# Editing a minibinder against a DUF6484 domain-containing protein

The starting design was a helical minibinder of 73 residues, aimed at a DUF6484 domain-containing protein from Rhodanobacteraceae. All structures and binding outcomes described here were computed, not measured.

Target sequence: MSAKLPAAAAPPEKTDAVEDATGLMQALMRRPAQESAPERIDGVLIGVLHDIDEAGSPRVLVPGYSDSPRVARACCTLAPEQAGQQCALMFEGGDPARPLIMGLLQQPVITLQTRGSTQARQDVDTLHVRAEHAIELHCGKASLRLTSNGRVELRGTTVISHATGLNRVRGASIKLN

Starting design: GRLEFDQLIDLFPDFEDLDEERQFRALASLLEVFLAPSGDKELMAEFRRVMRNPEASRAFYRQFKEAMRRRRQ

A model of the two together, with the target as the first chain:
């Protein structure tokens, strides 16, 4: 068992990040090959869309197979830009050689209504929001406002800032009642 | 069987036509899909910790690409 790391409130410094990446790379390189290909697949597997070939047929990578991508049929519209995304697979007649793509796995999405040049997107673990003038979060009397001139305003009837580690406030000046 | 790391390195160049963000997602997807059935909870926790940290995940992706280049020489 590798050493337990506590859940971090902030990402580690770059040196720690490189060490974590190297550790994962080394662990992957040590893993032995393992045969686990069943003769029948009667349920849903999660695979990866490999590409769409020149004939327009999608090809998928199926867990438990170490050979090449397999041509699949699809119940959904697919585009070449979706290569590398996870997909839900079933198998026609339970035959691992006959994958059927039921759809691409969706990440949980916060639905945001945007206007003008405002952009919102969700990566794996990150929500990116960008706007040219302002971003505002409102809930009753509580609000957070970011504006393009660099102003950040937090308002509420009560504001609590709590860190289990360092809680740092820096500015050229700080006013407290 | 399960995906060997050498096979992952051999398959990944097929994603080189994608932009860098999508290449990273393809790598993360391959690792997740092929590691999860292994039952190795410690390795999966390590994988998820690296992927959740943007600096670690970028460092891992760069190390993986360097390994790929060395293998393809």
């Amino acid at each position: 068992m590798s050493a337990k790391l506590p859940a971090a409130a902030a990402p580690p410094e770059k040196t720690d990040a490189v060490e974590d990446a190297t550790g994962l790379m080394q662990a992957l390189m040590r893993r032995p090959a393992q045969e686990s290909a069943p003769e029948r697949i009667d349920g849903v597997l999660i695979g990866v869309l490999h590409d769409i070939d020149e004939a327009g047929s999608p090809r998928v990578l199926v867990p438990g197979y170490s050979d090449s991508p397999r041509v699949a049929r699809a119940c959904c519209t697919l585009a070449p830009e979706q290569a590398g995304q996870q997909c839900a697979l079933m198998f026609e007649g339970g035959d691992p050689a006959r994958p059927l793509i039921m759809g691409l796995l969706q990440q949980p999405v916060i639905t945001l209504q945007t206007r003008g040049s405002t952009q919102a997107r969700q990566d794996v673990d990150t929500l990116h929001v960008r706007a040219e003038h302002a971003i505002e979060l409102h809930c009753g009397k509580a609000s957070l406002r970011l504006t393009s001139n660099g102003r950040v305003e937090l308002r509420g009837t009560t504001v609590i800032s709590h860190a289990t580690g360092l809680n740092r406030v820096r500015g050229a000046s700080i006013k407290l009642n | 069987g399960r995906l060997e790391f050498d096979q992952l390195i051999d398959l990944f160049p097929d994603f080189e036509d994608l932009d860098e963000e999508r290449q990273f997602r393809a790598l993360a997807s391959l690792l997740e899909v092929f590691l999860a059935p292994s039952g190795d909870k410690e390795l999966m926790a390590e994988f998820r910790r690296v992927m959740r940290n943007p600096e670690a995940s970028r460092a891992f992706y760069r190390q993986f690409k360097e390994a790929m280049r060395r293998r393809r020489q």

The binder lay across two parts of the target. Its third and fourth helices, helped by F5 and L31, enclosed the target helix running from A17 to M29. Its first and second helices met the target's strands and loops around V48, H50, L61, P63 and Q86. The binder's D40 and R49 formed salt bridges with target R31 and D20, respectively. Each variant was made from, and compared with, the best design so far, called the template.

1. What F34Y did to predicted binding was leave it about as it was. In the binder's second helix, F34 had rested on target P63. Tyrosine, which adds a hydroxyl to the same ring, only grazed target P63 and R31, and binder V33 lost touch with target G47. The template was unchanged.

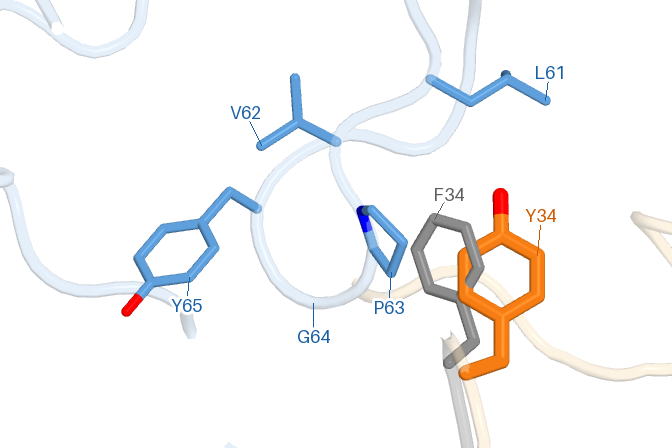
F34Y near target L61, P63 and Y65, with the old side chain in gray, the new one in orange and target residues in blue. Each close-up shows one of several predicted models, with close polar atoms joined by dashes; the discussion ignores those that don't recur across predictions.

2. In the L43W+V50M+A56P variant, the predicted interaction with the target was weakened. The original residues had lined the target helix: L43 against R31, V50 against D20 and L24, and A56 against A17. The variant could not be placed reliably. Larger side chains may have crowded this surface, or proline may have disturbed the fourth helix. The edits were dropped.

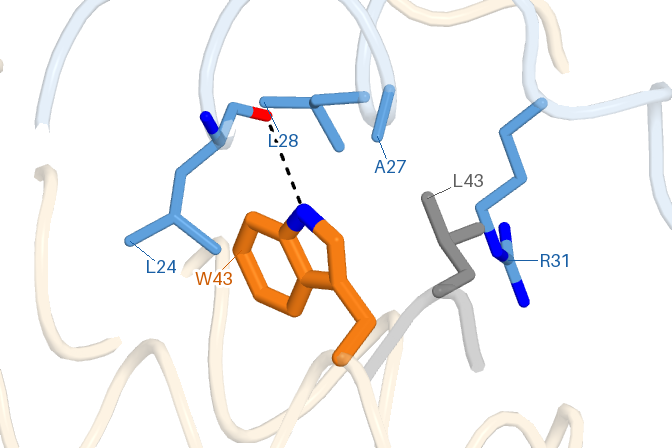
L43W beside target L24, A27, L28 and R31.

3. With L18F, the binder was expected to hold the target about as firmly. This loop leucine had only brushed target A83, whereas phenylalanine settled against it. Covering such a small side chain apparently added little, and the edit was not kept.

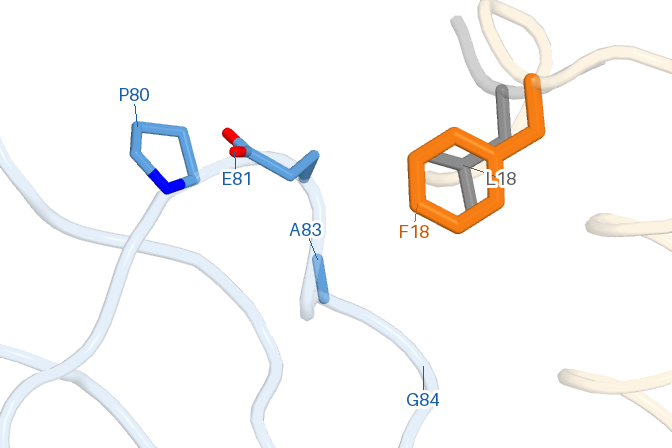
L18F beside target P80, E81, A83 and G84.

4. G1S+R2S+S38A, placed in the template, seemed unfavorable to predicted binding. Binder G1 had lightly touched target Q34, R2 had skimmed target R31, P32 and Q34, and S38 had grazed target R31. No dependable pose emerged, and these faint contacts did not explain the decline. The template stood.

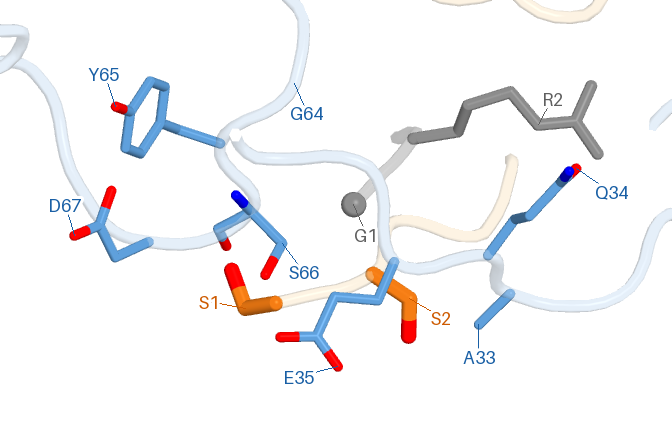
G1S and R2S near target A33, Q34 and Y65, with the variant laid onto the earlier design's pose.

5. Relative to the template, F5Y+L11R+E21D made a poorer predicted binder. In the first helix, F5 had lain against target M25, L28 and M29, and L11 against target L61; binder E21 had no lasting partner. The variant's placement was uncertain. Putting a hydroxyl and a charge into hydrophobic contacts was a plausible cause, and the edits were discarded.

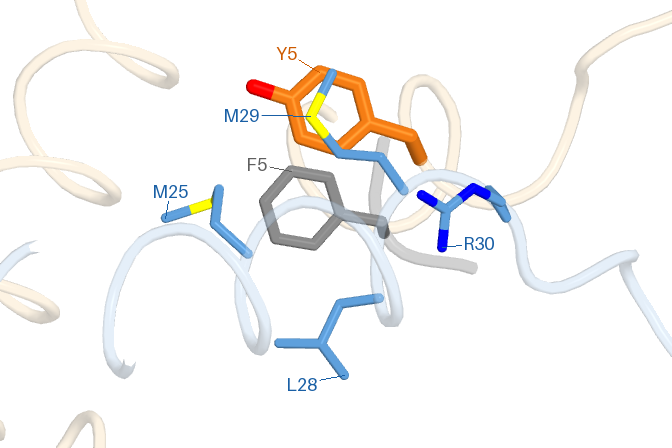
F5Y near target M25, L28 and M29, with the variant laid onto the earlier design's pose.

6. R22H+S38Y+A59Y was evaluated computationally, and the call was unfavorable. Binder R22 had hydrogen-bonded to the backbone of target E81, S38 had been at the fringe of target R31, and A59 had sat against target V18. Without a trustworthy pose, neither histidine's shorter reach nor the tyrosines' bulk could be singled out. None was kept.

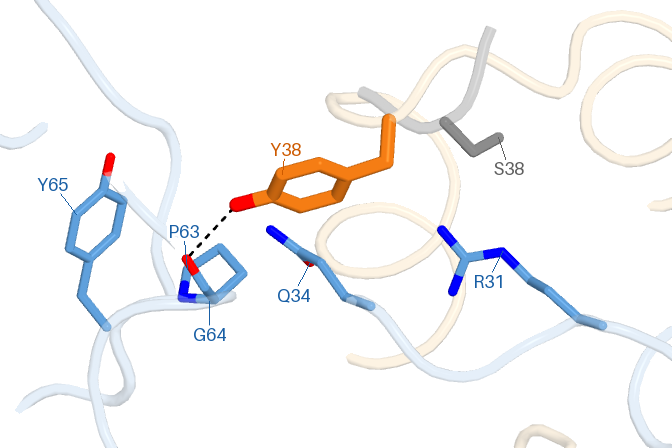
S38Y near target R31, Q34, P63 and Y65.

7. What R2N+S29N+F34Y did to predicted binding was strengthen it greatly. In the second helix, N29 kept the serine's hydrogen bond to the backbone of target G84 and added one from its own backbone to target Q86. Binder Y34 now lay against target P63 and R31 and hydrogen-bonded to the arginine, while N2 merely brushed target A33. Because F34Y alone had been neutral, the gain presumably required at least one of its companions. This variant became the template.

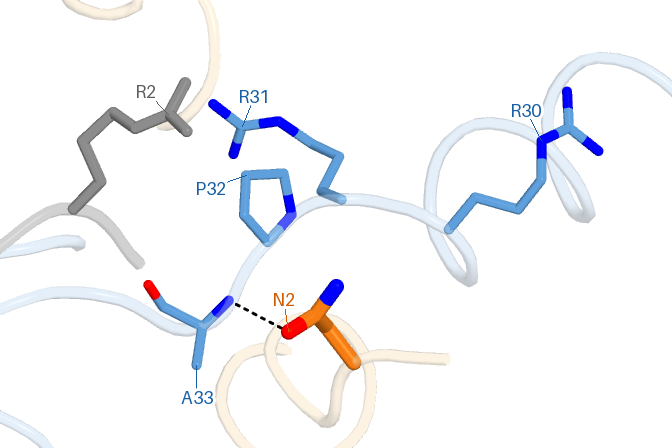
R2N near target R31, P32 and A33, with the old binder laid onto the new pose.

8. In the P13A+P37N+R70E variant, the modelled interaction was strengthened. Binder P37 had lacked a steady partner, but N37 hydrogen-bonded to the backbone of target P63 and leaned on target Y65. Neither A13 nor E70 made lasting contact. Binder F15 gained target A83 and D40 regained its salt bridge with target R31, although binder A26, L30 and L35 lost some packing. The new hydrogen bond may have helped, as might removing prolines from helices; the effects were not separated. This variant became the template.

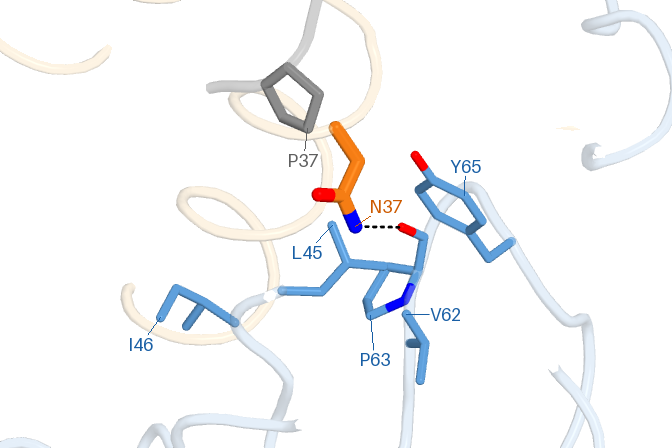
P37N among target L45, I46, P63 and Y65.

9. With E32N+S38Q+V50H, the binder was predicted to hold the target far less firmly, and no reliable pose was found. Binder E32 had hydrogen-bonded to target Q86, which the shorter asparagine might not reach. S38 had only skirted target R31. V50 had fitted against target D20 and L24, where a larger, polar histidine might sit poorly. The edits were set aside.

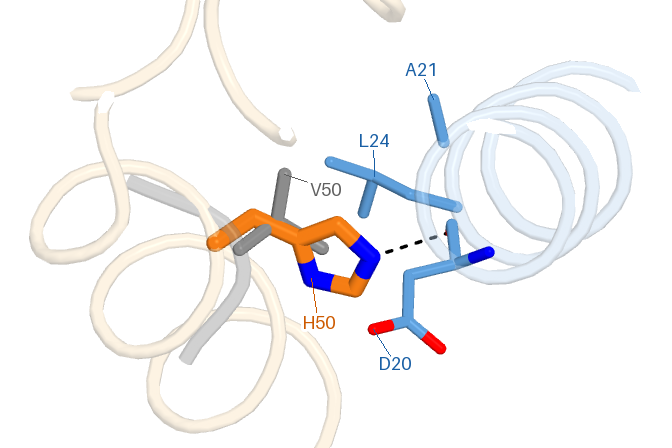
V50H beside target D20, A21 and L24.

10. N2E+D14Q+N29Y, placed in the template, seemed strongly unfavorable to predicted binding. Binder Y29 reached target Q85 and Q107 but gave up the hydrogen bond to target G84. Binder Q14 bonded to target H50 through its backbone and lay against target P69, losing the aspartate's packing on H50. Binder E2 and E4 gained backbone bonds to target A33 and R31, while L11 and L30 came off target L61. The new polar contacts apparently could not repay these losses, and the template stayed.

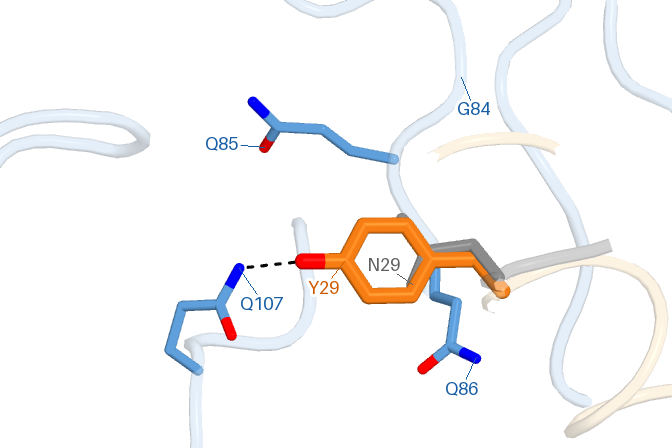
N29Y beside target G84, Q85, Q86 and Q107.

11. Relative to the template, E4N+A56K+F60W made a poorer binder in the prediction. Binder N4 touched target A33 but lost the glutamate's hydrogen bond to the backbone of target Q34. K56 added a salt bridge with target D20, and W60 covered the same target residues as phenylalanine: A21, L24, M25 and L28. Binder L11 left target L61, and V50 left target D20. The lost bond or the larger ring may have been responsible. The edits were dropped.

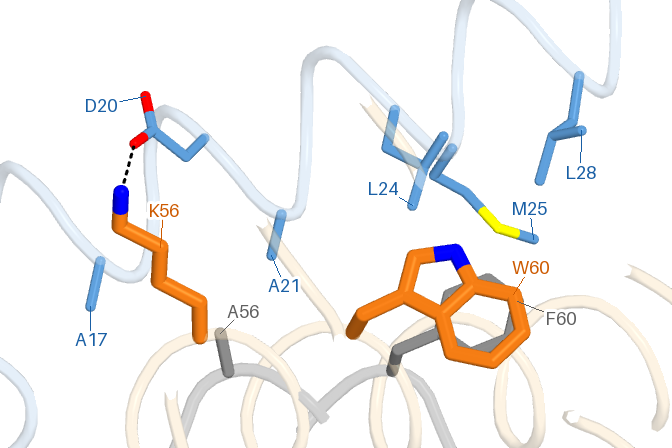
F60W and A56K along target A17, D20, A21, L24, M25 and L28.

12. A56R was evaluated for its effect on predicted binding, and the call was neutral. From the fourth helix, arginine kept the contact with target A17 and formed a salt bridge with target D20, while binder E46 lost its hold on target L24. Exposed salt bridges often yield little because water already satisfies both charges. The template kept A56.

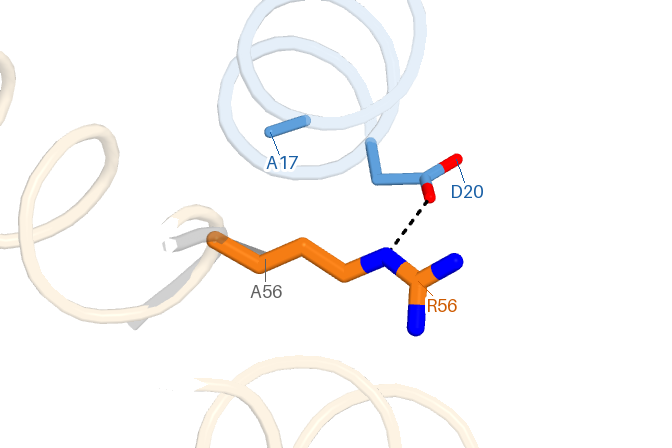
A56R beside target A17 and D20.

13. What N2L+F15L+R25K did to modelled binding was weaken it sharply. Binder F15 had spanned target H50, L61, A83 and G84; the smaller leucine retained only H50. Binder L2 lay against target E35 and S36, and K25 just grazed target V124. Losing the ring's broad coverage was a likely, though unisolated, cause. The template stood.

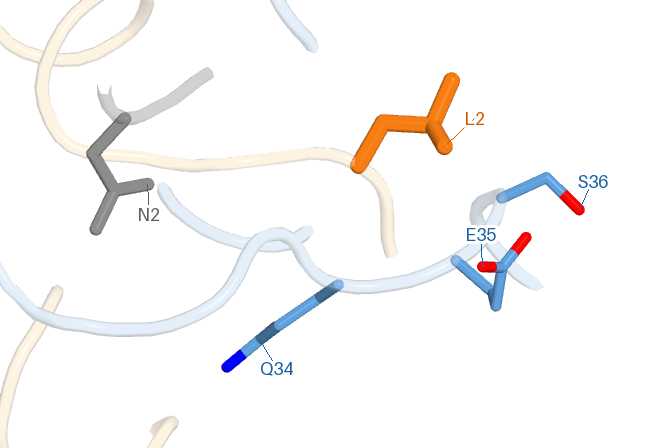
N2L near target Q34, E35 and S36, with the old binder laid onto the new pose.

14. In the Q63E variant, the predicted interaction was essentially preserved. This fourth-helix residue kept its hydrogen bond to target T22 but no longer lay against target A21 and M25, while binder E55 gained target A17. Glutamate, like glutamine, can accept a bond from threonine, which may explain the tolerance. The edit was not adopted.

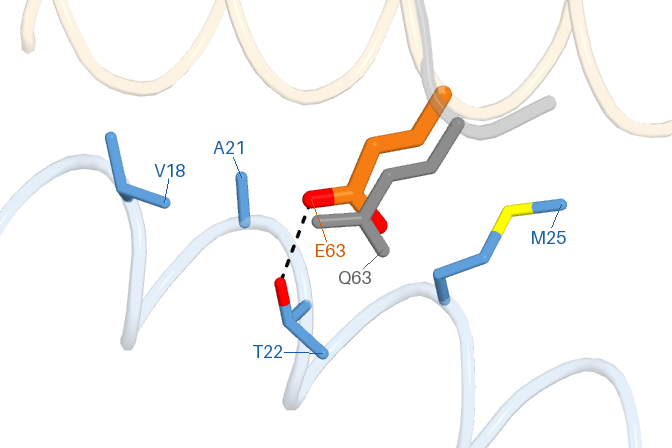
Q63E beside target V18, A21, T22 and M25.

15. With V33A, the binder was predicted to hold the target more firmly. Binder V33 had pressed against target I46, G47, V48, P63 and Q86; alanine touched only I46 and P63. Nearby, binder Y34 gained target G64, and N37 gained target L45 and a hydrogen bond to the backbone of target I46, although F15 lost target H50 and A83. The smaller side chain probably let the second helix settle closer. This variant became the template.

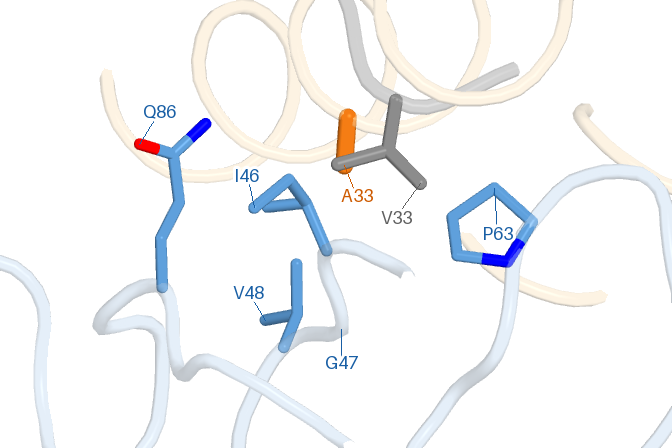
V33A among target I46, G47, V48, P63 and Q86.

The best design overall carried R2N+P13A+S29N+V33A+F34Y+P37N+R70E. It had a confidently modelled interface and was predicted to bind far better than the starting design.

Final design: GNLEFDQLIDLFADFEDLDEERQFRALANLLEAYLANSGDKELMAEFRRVMRNPEASRAFYRQFKEAMRERRQ

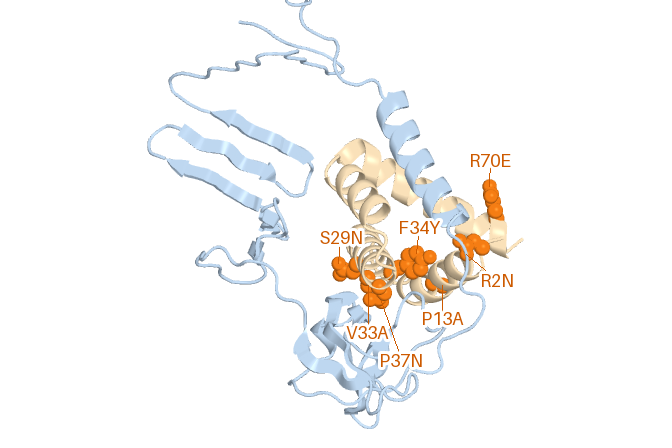
The whole final complex, with the target in pale blue, the binder in pale orange and side chains that differ from the start as orange spheres.

Against the target's helix, the predictions favored keeping a hydrophobic face. Binder F5, L31, F47, V50, F60 and F64 together covered target L24, M25, L28 and M29, with salt bridges from R49 to target D20 and from E4 and D40 to target R31. Against the strands and loops, binder L11, F15 and L30 covered target L61, while D14 and E32 hydrogen-bonded to target H50 and Q86.

On the binder's second helix, the predictions favored a small residue at 33, the only improvement traced to a single edit. As parts of combinations, they favored asparagines at 29 and 37, which bonded to the target's backbone, and tyrosine at 34, between target R31 and P63.

Extra bulk at binder position 18, or a charge at 56 or 63, brought no predicted gain when tried alone. Combinations that put polar groups at 5 and 11, shrank F15, replaced N29 with tyrosine, enlarged V50 or F60, or changed S38 all fared worse. The predictions therefore favored avoiding those changes, although none was tested alone.